# Side-chain swaps in a nanobody against Blastocystis ribosomal protein S10

The target was ribosomal protein S10 from Blastocystis sp. subtype 3, possibly a single domain of it: MFIKSSKKSQYYILKFTSSNKHAFQNNINKVKVLLQNNNITNFVYSTLPTKKKKYYILRSPHVYKKSIETFEEQIYTSTFKIQIFDSKAYLQLFYLVNFLKQNTPTSVNMTLILSHNV

The starting binder was a 122-residue nanobody (VHH): QVQLQESGGGSVQAGGSLKLSCAASGRTFSNYNVGWFRQAPGQDREFVATIGVLGGTRYADSVKGRFTISRDNAKNTGYLQMNSLKPEDTAVYYCAAWRAEYSYDDEETAYWGQGTQVTVSS

Predicted complex (target, then binder):
Amino acid sequence: MFIKSSKKSQYYILKFTSSNKHAFQNNINKVKVLLQNNNITNFVYSTLPTKKKKYYILRSPHVYKKSIETFEEQIYTSTFKIQIFDSKAYLQLFYLVNFLKQNTPTSVNMTLILSHNV
Amino acid sequence: QVQLQESGGGSVQAGGSLKLSCAASGRTFSNYNVGWFRQAPGQDREFVATIGVLGGTRYADSVKGRFTISRDNAKNTGYLQMNSLKPEDTAVYYCAAWRAEYSYDDEETAYWGQGTQVTVSS
């Protein structure tokens, strides 16, 4: 009878979203440099397809004539999947998340997602 | 503003050990990478070791396995433990600190100490 210990792999997903392309790209580059400065190689970077949101706004809301303007917001999304193997990696992630919460520009949203390998 | 002060340099025979310290004053170290660089007479300053804000370390090939970089954020101090010293390790050692999301050669945000002499005699 073989009893095989279950090894649960955890990973965190750092998800960045923004409608400001310049701030988004600058922030992604800074995160990459931060990871490089700490010799962190246990991650996979991915860029998701840009989402387009359309808004329809009356051009002259104060007059009885209607004219419609279409505005488009482009939403950029990228992820860093960071694999966690031990308590040292978890502490490192804890410091990373705390640093990013204080240093990510307000125009860029950051979301942290804990997951397991399927 | 960050001010850096190195200490722990001196003379030692080959095979010996020294521990360098880099004390920061002014701002806290927690948002800064810490690095050690060295310059021998007539040579360019060379990278020795760095430790990032997240604790990751990098070493020059010439010092791997002999040198260990560390930091104590509570004391605002970085350290370089140098073991198995060789005459070619003789140099002025500089401590540097720079913002976590920048490279050290993005000089605008880098702070440097005045250096401490390390001399290794055969």

Residues are numbered sequentially along each chain, not by an antibody convention. Nothing was tested at the bench: all structures and effects on binding were computed.

The site comprised a helical stretch of the target from K30 to N38, the following loop residues N39 and I40, and a second helical stretch from Y95 to N103. The binder's CDR2 loop lay along target N38 and N39, CDR3 faced K30, N37 and F99, and CDR1 touched N37. Each round was built on and compared with the reference, the best design up to that point.

## Round 1: G56->T and Y102->I

Binder G56 made a backbone hydrogen bond to target N38. Binder Y102 lay against target K30 and hydrogen-bonded to it, while its backbone bonded to N37. With both swapped, computed binding went down sharply, and the binder could not be placed reliably. Threonine may have crowded the CDR2 turn, or isoleucine may have failed to replace the ring and hydroxyl beside K30.

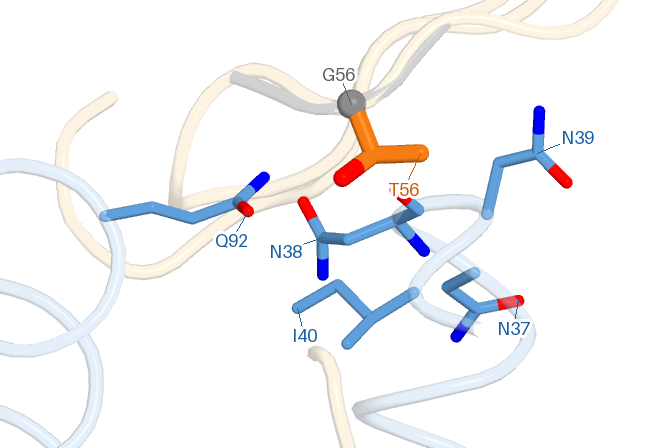
G56->T overlaid on the earlier pose near target N37 to I40, with the old side chain gray, the new one orange and target residues blue. Here and below, any dashes link polar atoms that lie close in one sampled model; the discussion ignores those that don't recur across predictions.

## Round 2: L54->S and T57->Y

Binder L54 nestled among target N38, I40, Y95 and L96 and bonded to N38 through its backbone. The backbone of binder T57 bonded to target N39. The pair was predicted to weaken binding greatly, leaving no dependable pose. Small, polar serine probably suited that largely hydrophobic patch poorly, although the bulky tyrosine could have contributed.

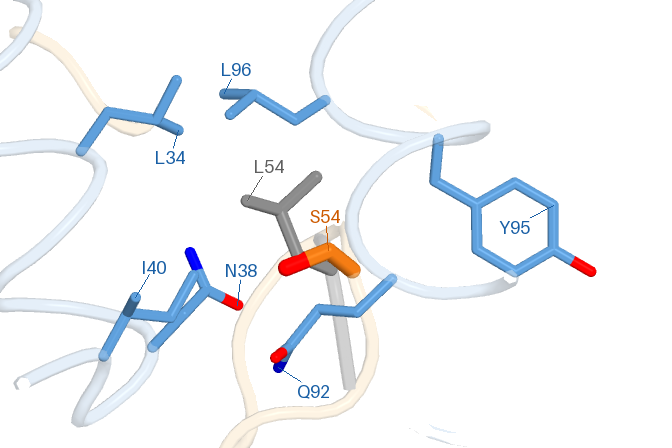
L54->S overlaid on the earlier pose, with target N38, I40, Y95 and L96.

## Round 3: A100->E and S103->N

Binder A100 touched target F99 and made a backbone hydrogen bond to N37, while binder S103 only grazed target V33. These swaps were computed to be highly unfavorable, and no convincing complex emerged. Placing a carboxylate beside nonpolar F99 was a plausible cause, but it was not tested alone.

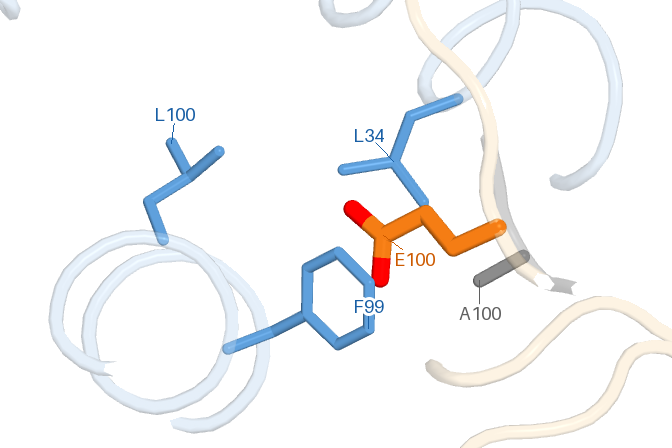
A100->E overlaid on the earlier pose, with target L34, F99 and L100.

## Round 4: W98->Y

Binder W98, in CDR3, made only marginal contact with target N37. With tyrosine there, predicted binding was greatly reduced and the pose became uncertain. So slight a contact did not explain the loss; the larger indole may have supported the binder's own loops.

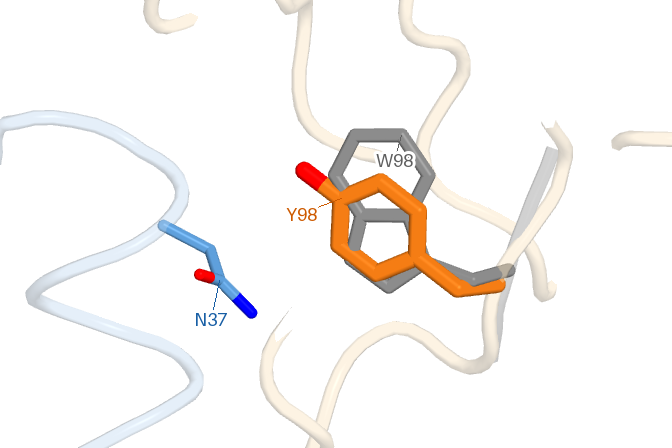
W98->Y beside target N37.

## Round 5: V53->T

Binder V53 hydrogen-bonded to target N38 through its backbone. Threonine has nearly the same shape, with a hydroxyl replacing a methyl group. Computed binding fell steeply, and no reliable pose was found. Since either residue offers the same backbone, the position probably needed a nonpolar side chain.

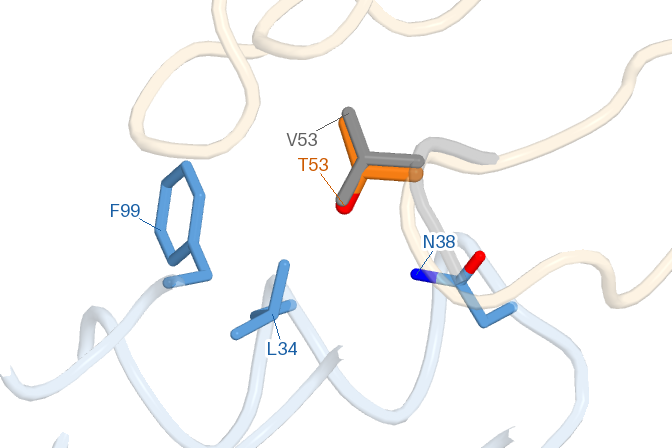
V53->T overlaid on the earlier pose, with target L34, N38 and F99.

## Round 6: N31->F and G55->A

Binder N31 brushed target F99, and binder G55 made a backbone hydrogen bond to target N38. Predicted binding was essentially unchanged, and the reference stayed. F31 rested against target F99 and Q102, while A55 kept the backbone bond. Either both swaps mattered little or their effects canceled.

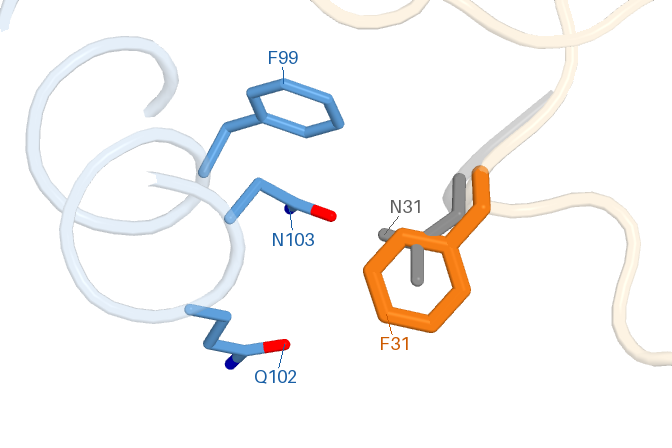
N31->F with target F99, Q102 and N103.

## Round 7: G56->L

This swap changed only binder G56, whose backbone bonded to target N38. It was predicted to weaken binding severely, and the binder had no trustworthy placement. Glycine takes little room and allows backbone angles that other residues resist, and either property could have mattered here. The result also suggested that position 56 alone might account for round 1.

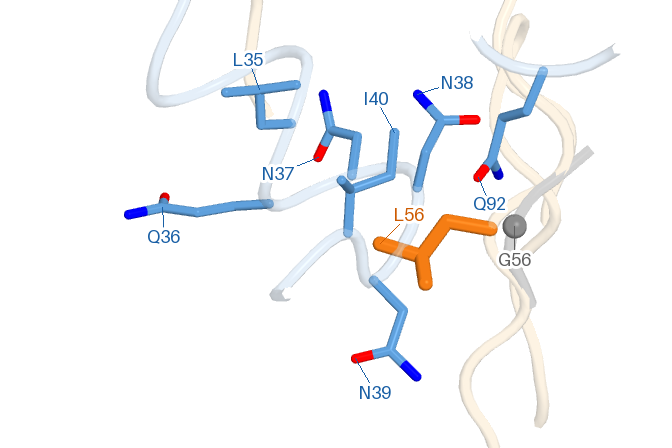
G56->L overlaid on the earlier pose, with target L35 to I40.

## Round 8: A100->F

Binder A100 offered only a methyl side chain near target F99, along with its backbone bond to N37. With phenylalanine, computed binding went up, and this design became the reference. The ring met target L34, F99 and N103, and binder L54 gained contact with L34 and F99. Fuller hydrophobic packing apparently outweighed the loss of both that backbone bond and the hydrogen bond from binder Y102 to target K30.

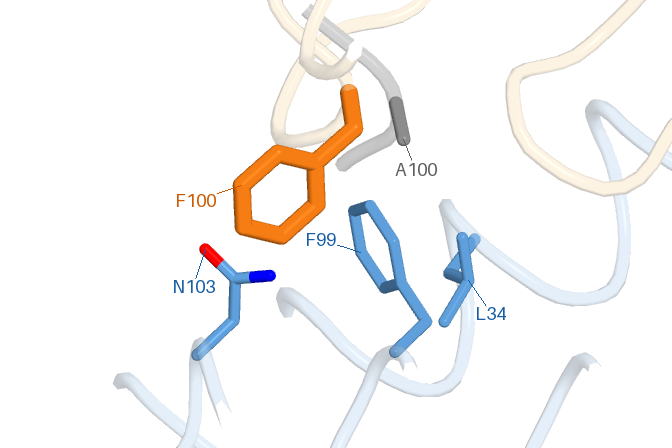
A100->F with target L34, F99 and N103.

## Round 9: N31->Y and T57->S

In the new reference, binder N31 lay against target F99, and the backbone of binder T57 bonded to target N39. Predicted binding was improved, and both swaps were carried forward. Y31 still touched F99 and S57 still bonded to N39, so the contacts did not reveal the source of the gain or which swap supplied it.

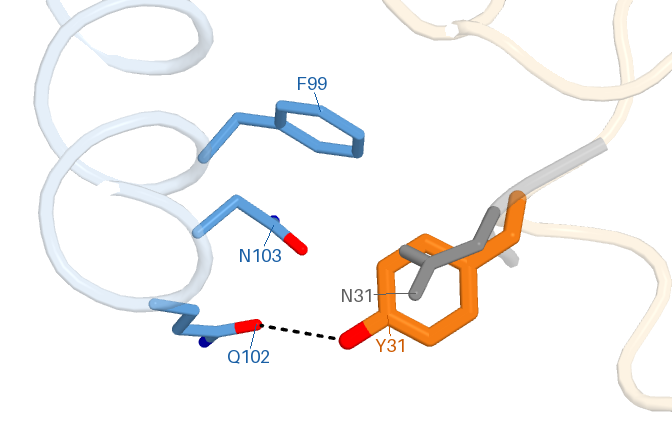
N31->Y with target F99, Q102 and N103.

## Round 10: F100->W and Y104->F

Binder F100 sat against target L34, F99 and N103, whereas binder Y104 had no consistent contact with the target. The pair was computed to be favorable and gave the next reference. W100 kept the phenylalanine's partners and also reached target K30, while F104 remained out of contact. The broader indole was the likelier contributor, though an indirect effect of F104 could not be excluded.

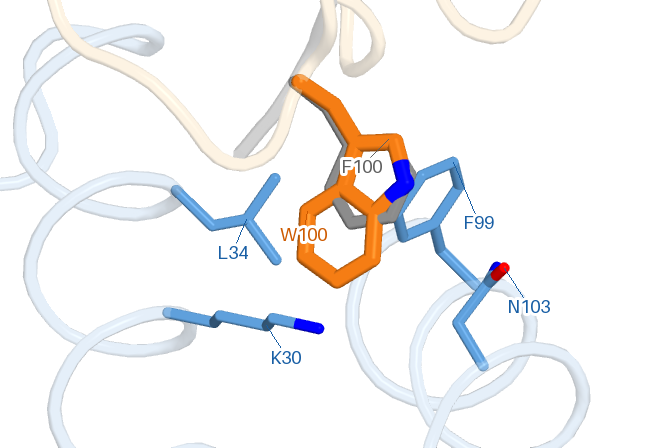
F100->W with target K30, L34, F99 and N103.

## Round 11: W100->A and E101->D

Binder W100 spanned target K30, L34, F99 and N103, and binder E101 lay against K30. Computed binding went down a long way. A100 regained the backbone bond to N37 but otherwise touched only F99, and D101 met K30 and F99. Binder V53 lost target F99, and L54 lost L34 and F99, although binder Y31 gained a hydrogen bond to target Q102. The added polar bonds seemed a poor exchange for the hydrophobic cluster.

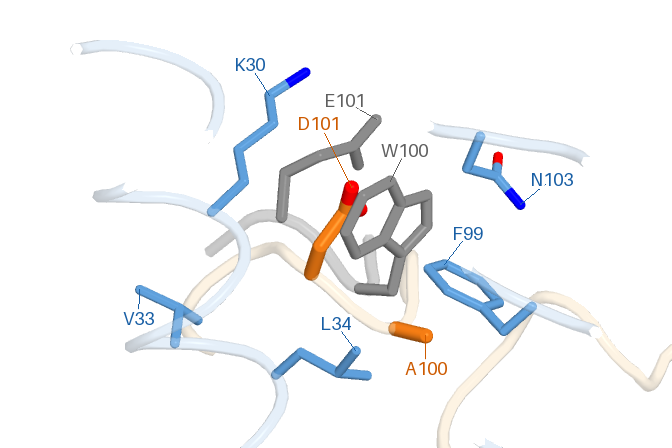
W100->A and E101->D with target K30, V33, L34, F99 and N103.

## Round 12: G52->T and G56->S

Binder G52 lay at the edge of contact with target N37 and N38, and binder G56 bonded to N38 through its backbone. Predicted binding was reduced. Both new side chains touched N38, and T52 hydrogen-bonded to it. However, the backbone bonds to N38 from binder positions 53, 54 and 56 disappeared, as did the contact of binder N33 with target N37. The added atoms probably disturbed the close fit of CDR2.

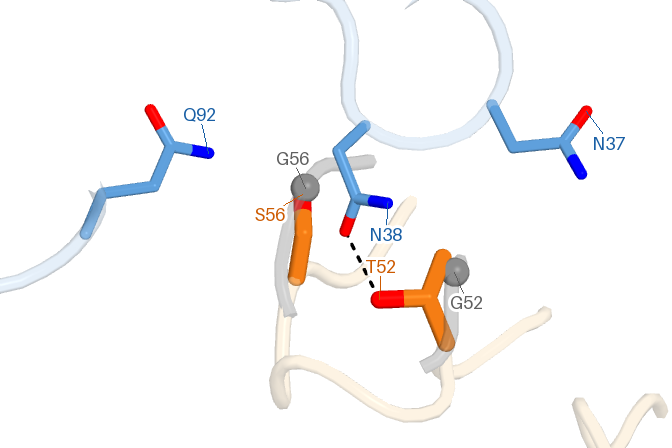
G52->T and G56->S with target N37, N38 and Q92.

## Round 13: Y31->N and W100->A

Binder Y31 touched target F99, and binder W100 covered K30, L34, F99 and N103. Restoring both starting residues was computed to be unfavorable. N31 only skimmed F99 and N103, A100 returned to its N37 bond and F99 contact, and binder L54 lost F99. Removing the indole again seemed the likely cause. The steeper fall in round 11 hinted that E101->D had carried a cost of its own.

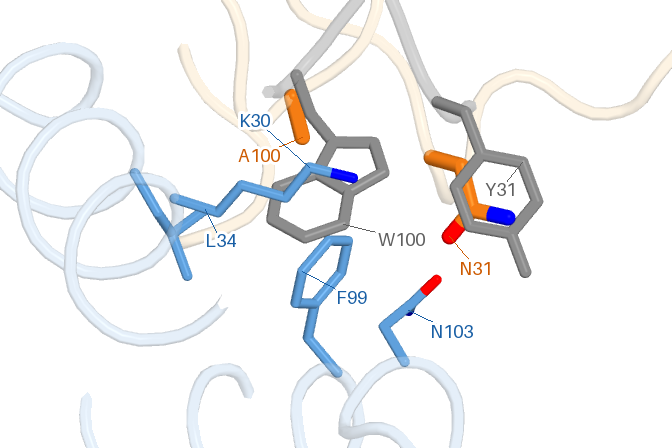
W100->A and Y31->N with target K30, L34, F99 and N103.

## Round 14: Y31->P

Here proline alone replaced binder Y31, whose ring lay against target F99. Predicted binding held about level, and the reference kept its tyrosine. P31 made no lasting contact with the target, which suggested that a ring against F99 was dispensable at this position. That pointed toward W100->A in round 13 and cautioned against crediting tyrosine for round 9.

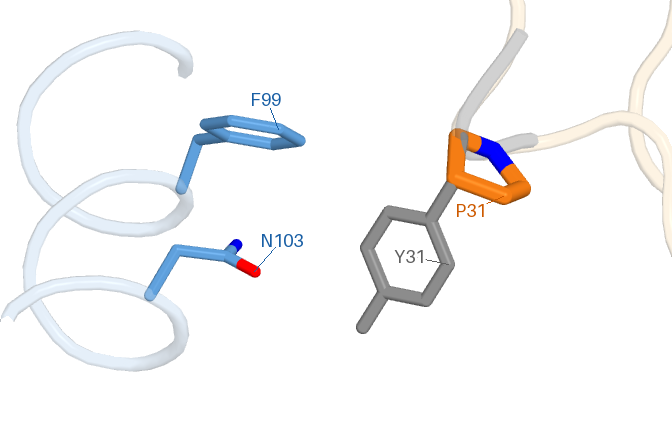
Y31->P with target F99 and N103.

## Round 15: Y31->L and N33->E

Binder Y31 contacted target F99, and binder N33 rested against target N37. These swaps were predicted to weaken binding markedly. Yet L31 still touched F99, and E33 kept the N37 contact and added a hydrogen bond, so the contacts did not explain the result. Given the tolerance of position 31, the cost of partly burying a charge at 33 was the likelier reason.

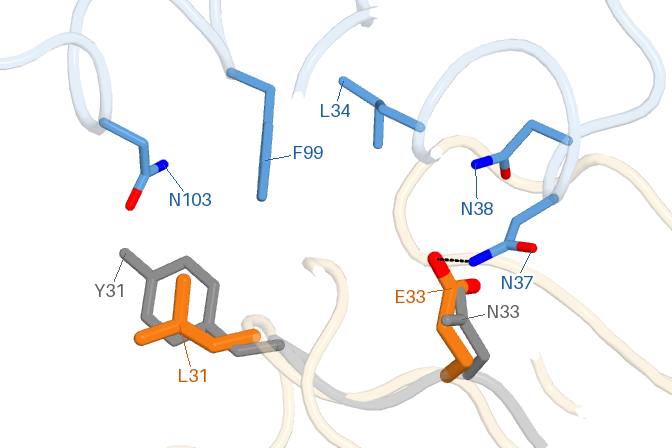
N33->E and Y31->L with target L34, N37, N38, F99 and N103.

## Round 16: L54->K and S57->D

Binder L54 now sat among target L34, N38, Y95, L96 and F99, with its backbone bonded to N38. The backbone of binder S57 bonded to target N39. Computed binding dropped heavily, and no credible pose remained. Lysine would have brought a charge into a hydrophobic patch, though the aspartate may also have interfered.

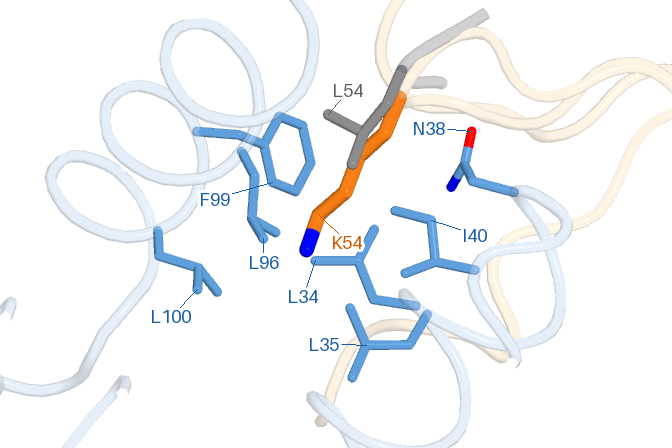
L54->K overlaid on the earlier pose, with target L34, N38, I40, L96 and F99.

## Round 17: G52->N

Binder G52 had only faint contact with target N37 and N38. Asparagine was computed to be strongly unfavorable. It touched and hydrogen-bonded to N38 and bonded to the backbone of N37, while binder R58 gained contact with target N39. But binder V53 and G55 lost their backbone bonds to N38, and binder N33 lost target N37. As in round 12, a side chain at 52 appeared to displace better interactions than it made.

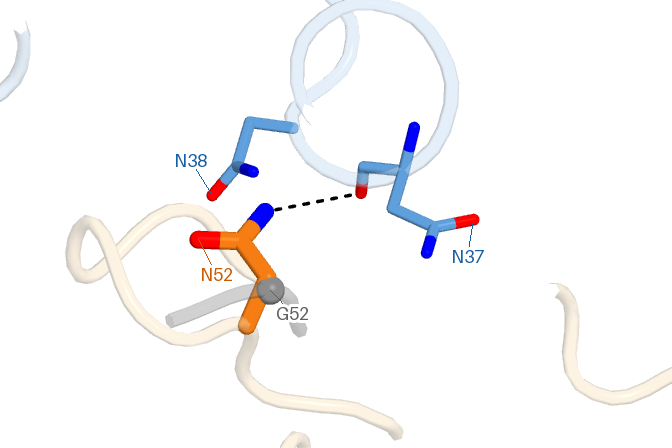
G52->N with target N37 and N38.

## Round 18: L54->A and E101->Q

Binder L54 occupied the patch formed by target L34, N38, Y95, L96 and F99, and binder E101 lay against target K30. Predicted binding was much reduced. The binder shifted position, and neither new residue held a steady contact. Alanine was probably too small to anchor CDR2, and glutamine removed any charge attraction to K30, but the two effects could not be separated.

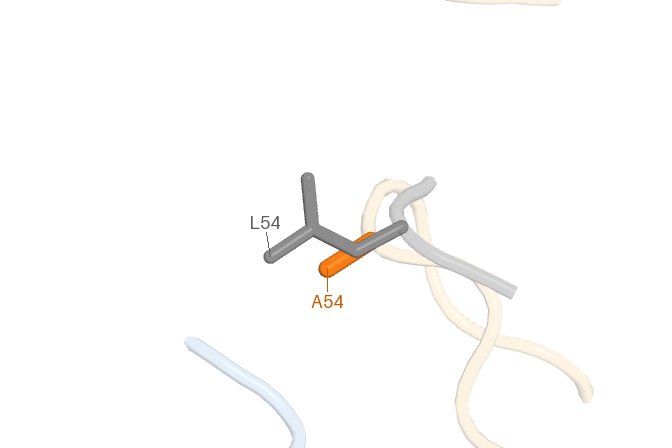
L54->A with the old binder overlaid on the new pose, and no target residue near enough to be drawn.

## Round 19: N33->K and G56->E

Binder N33 touched target N37, and the backbone of binder G56 bonded to target N38. With long, charged side chains at both positions, computed binding went far down and the pose was unresolved. Either swap could have been responsible, as every earlier variant altering either position had also lowered predicted binding.

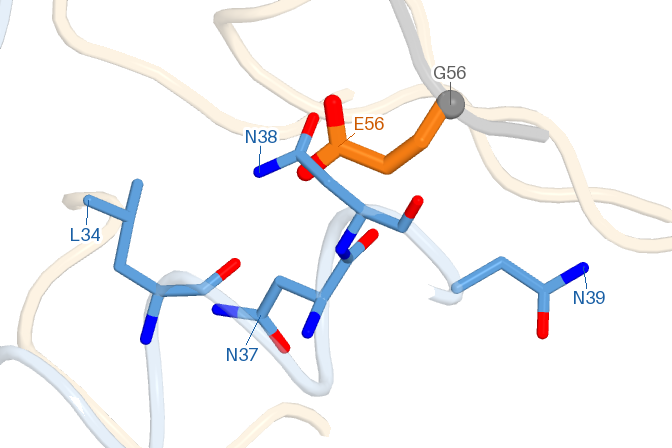
G56->E overlaid on the earlier pose, with target L34, N37, N38 and N39.

## The resulting design

The best design came from round 10 and differed from the start by N31->Y, T57->S, A100->W and Y104->F. Its predicted binding was greatly improved over the start, and its interface was modelled with confidence.

Its sequence was: QVQLQESGGGSVQAGGSLKLSCAASGRTFSYYNVGWFRQAPGQDREFVATIGVLGGSRYADSVKGRFTISRDNAKNTGYLQMNSLKPEDTAVYYCAAWRWEYSFDDEETAYWGQGTQVTVSS

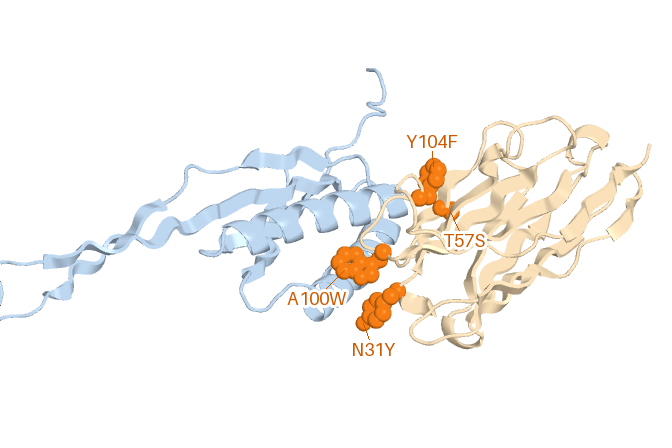
The final complex, with the target pale blue, the binder pale orange and side chains that differ from the start as orange spheres.

## What this target wants from a binder

The predictions favored a hydrophobic cluster over target L34 and F99. It called for a large aromatic residue at binder position 100, with tryptophan in the best design, alongside leucine at 54 and valine at 53. Variants with small or charged residues at 54 or 100, or with threonine at 53, fared worse.

They also favored a close-fitting CDR2, with the backbone of binder residues 53 to 56 hydrogen-bonded to target N38 and that of 57 to N39. Glycine was preferred at 52 and 56, and new side-chain hydrogen bonds from 52 did not compensate for lost backbone bonds.

Binder W98 was best retained despite its slight contact. Keeping N33 against target N37, E101 against K30 and Y102 at N37 was also favored, though these were changed only in pairs, and charge at 33 looked best avoided. Position 31 appeared the most permissive.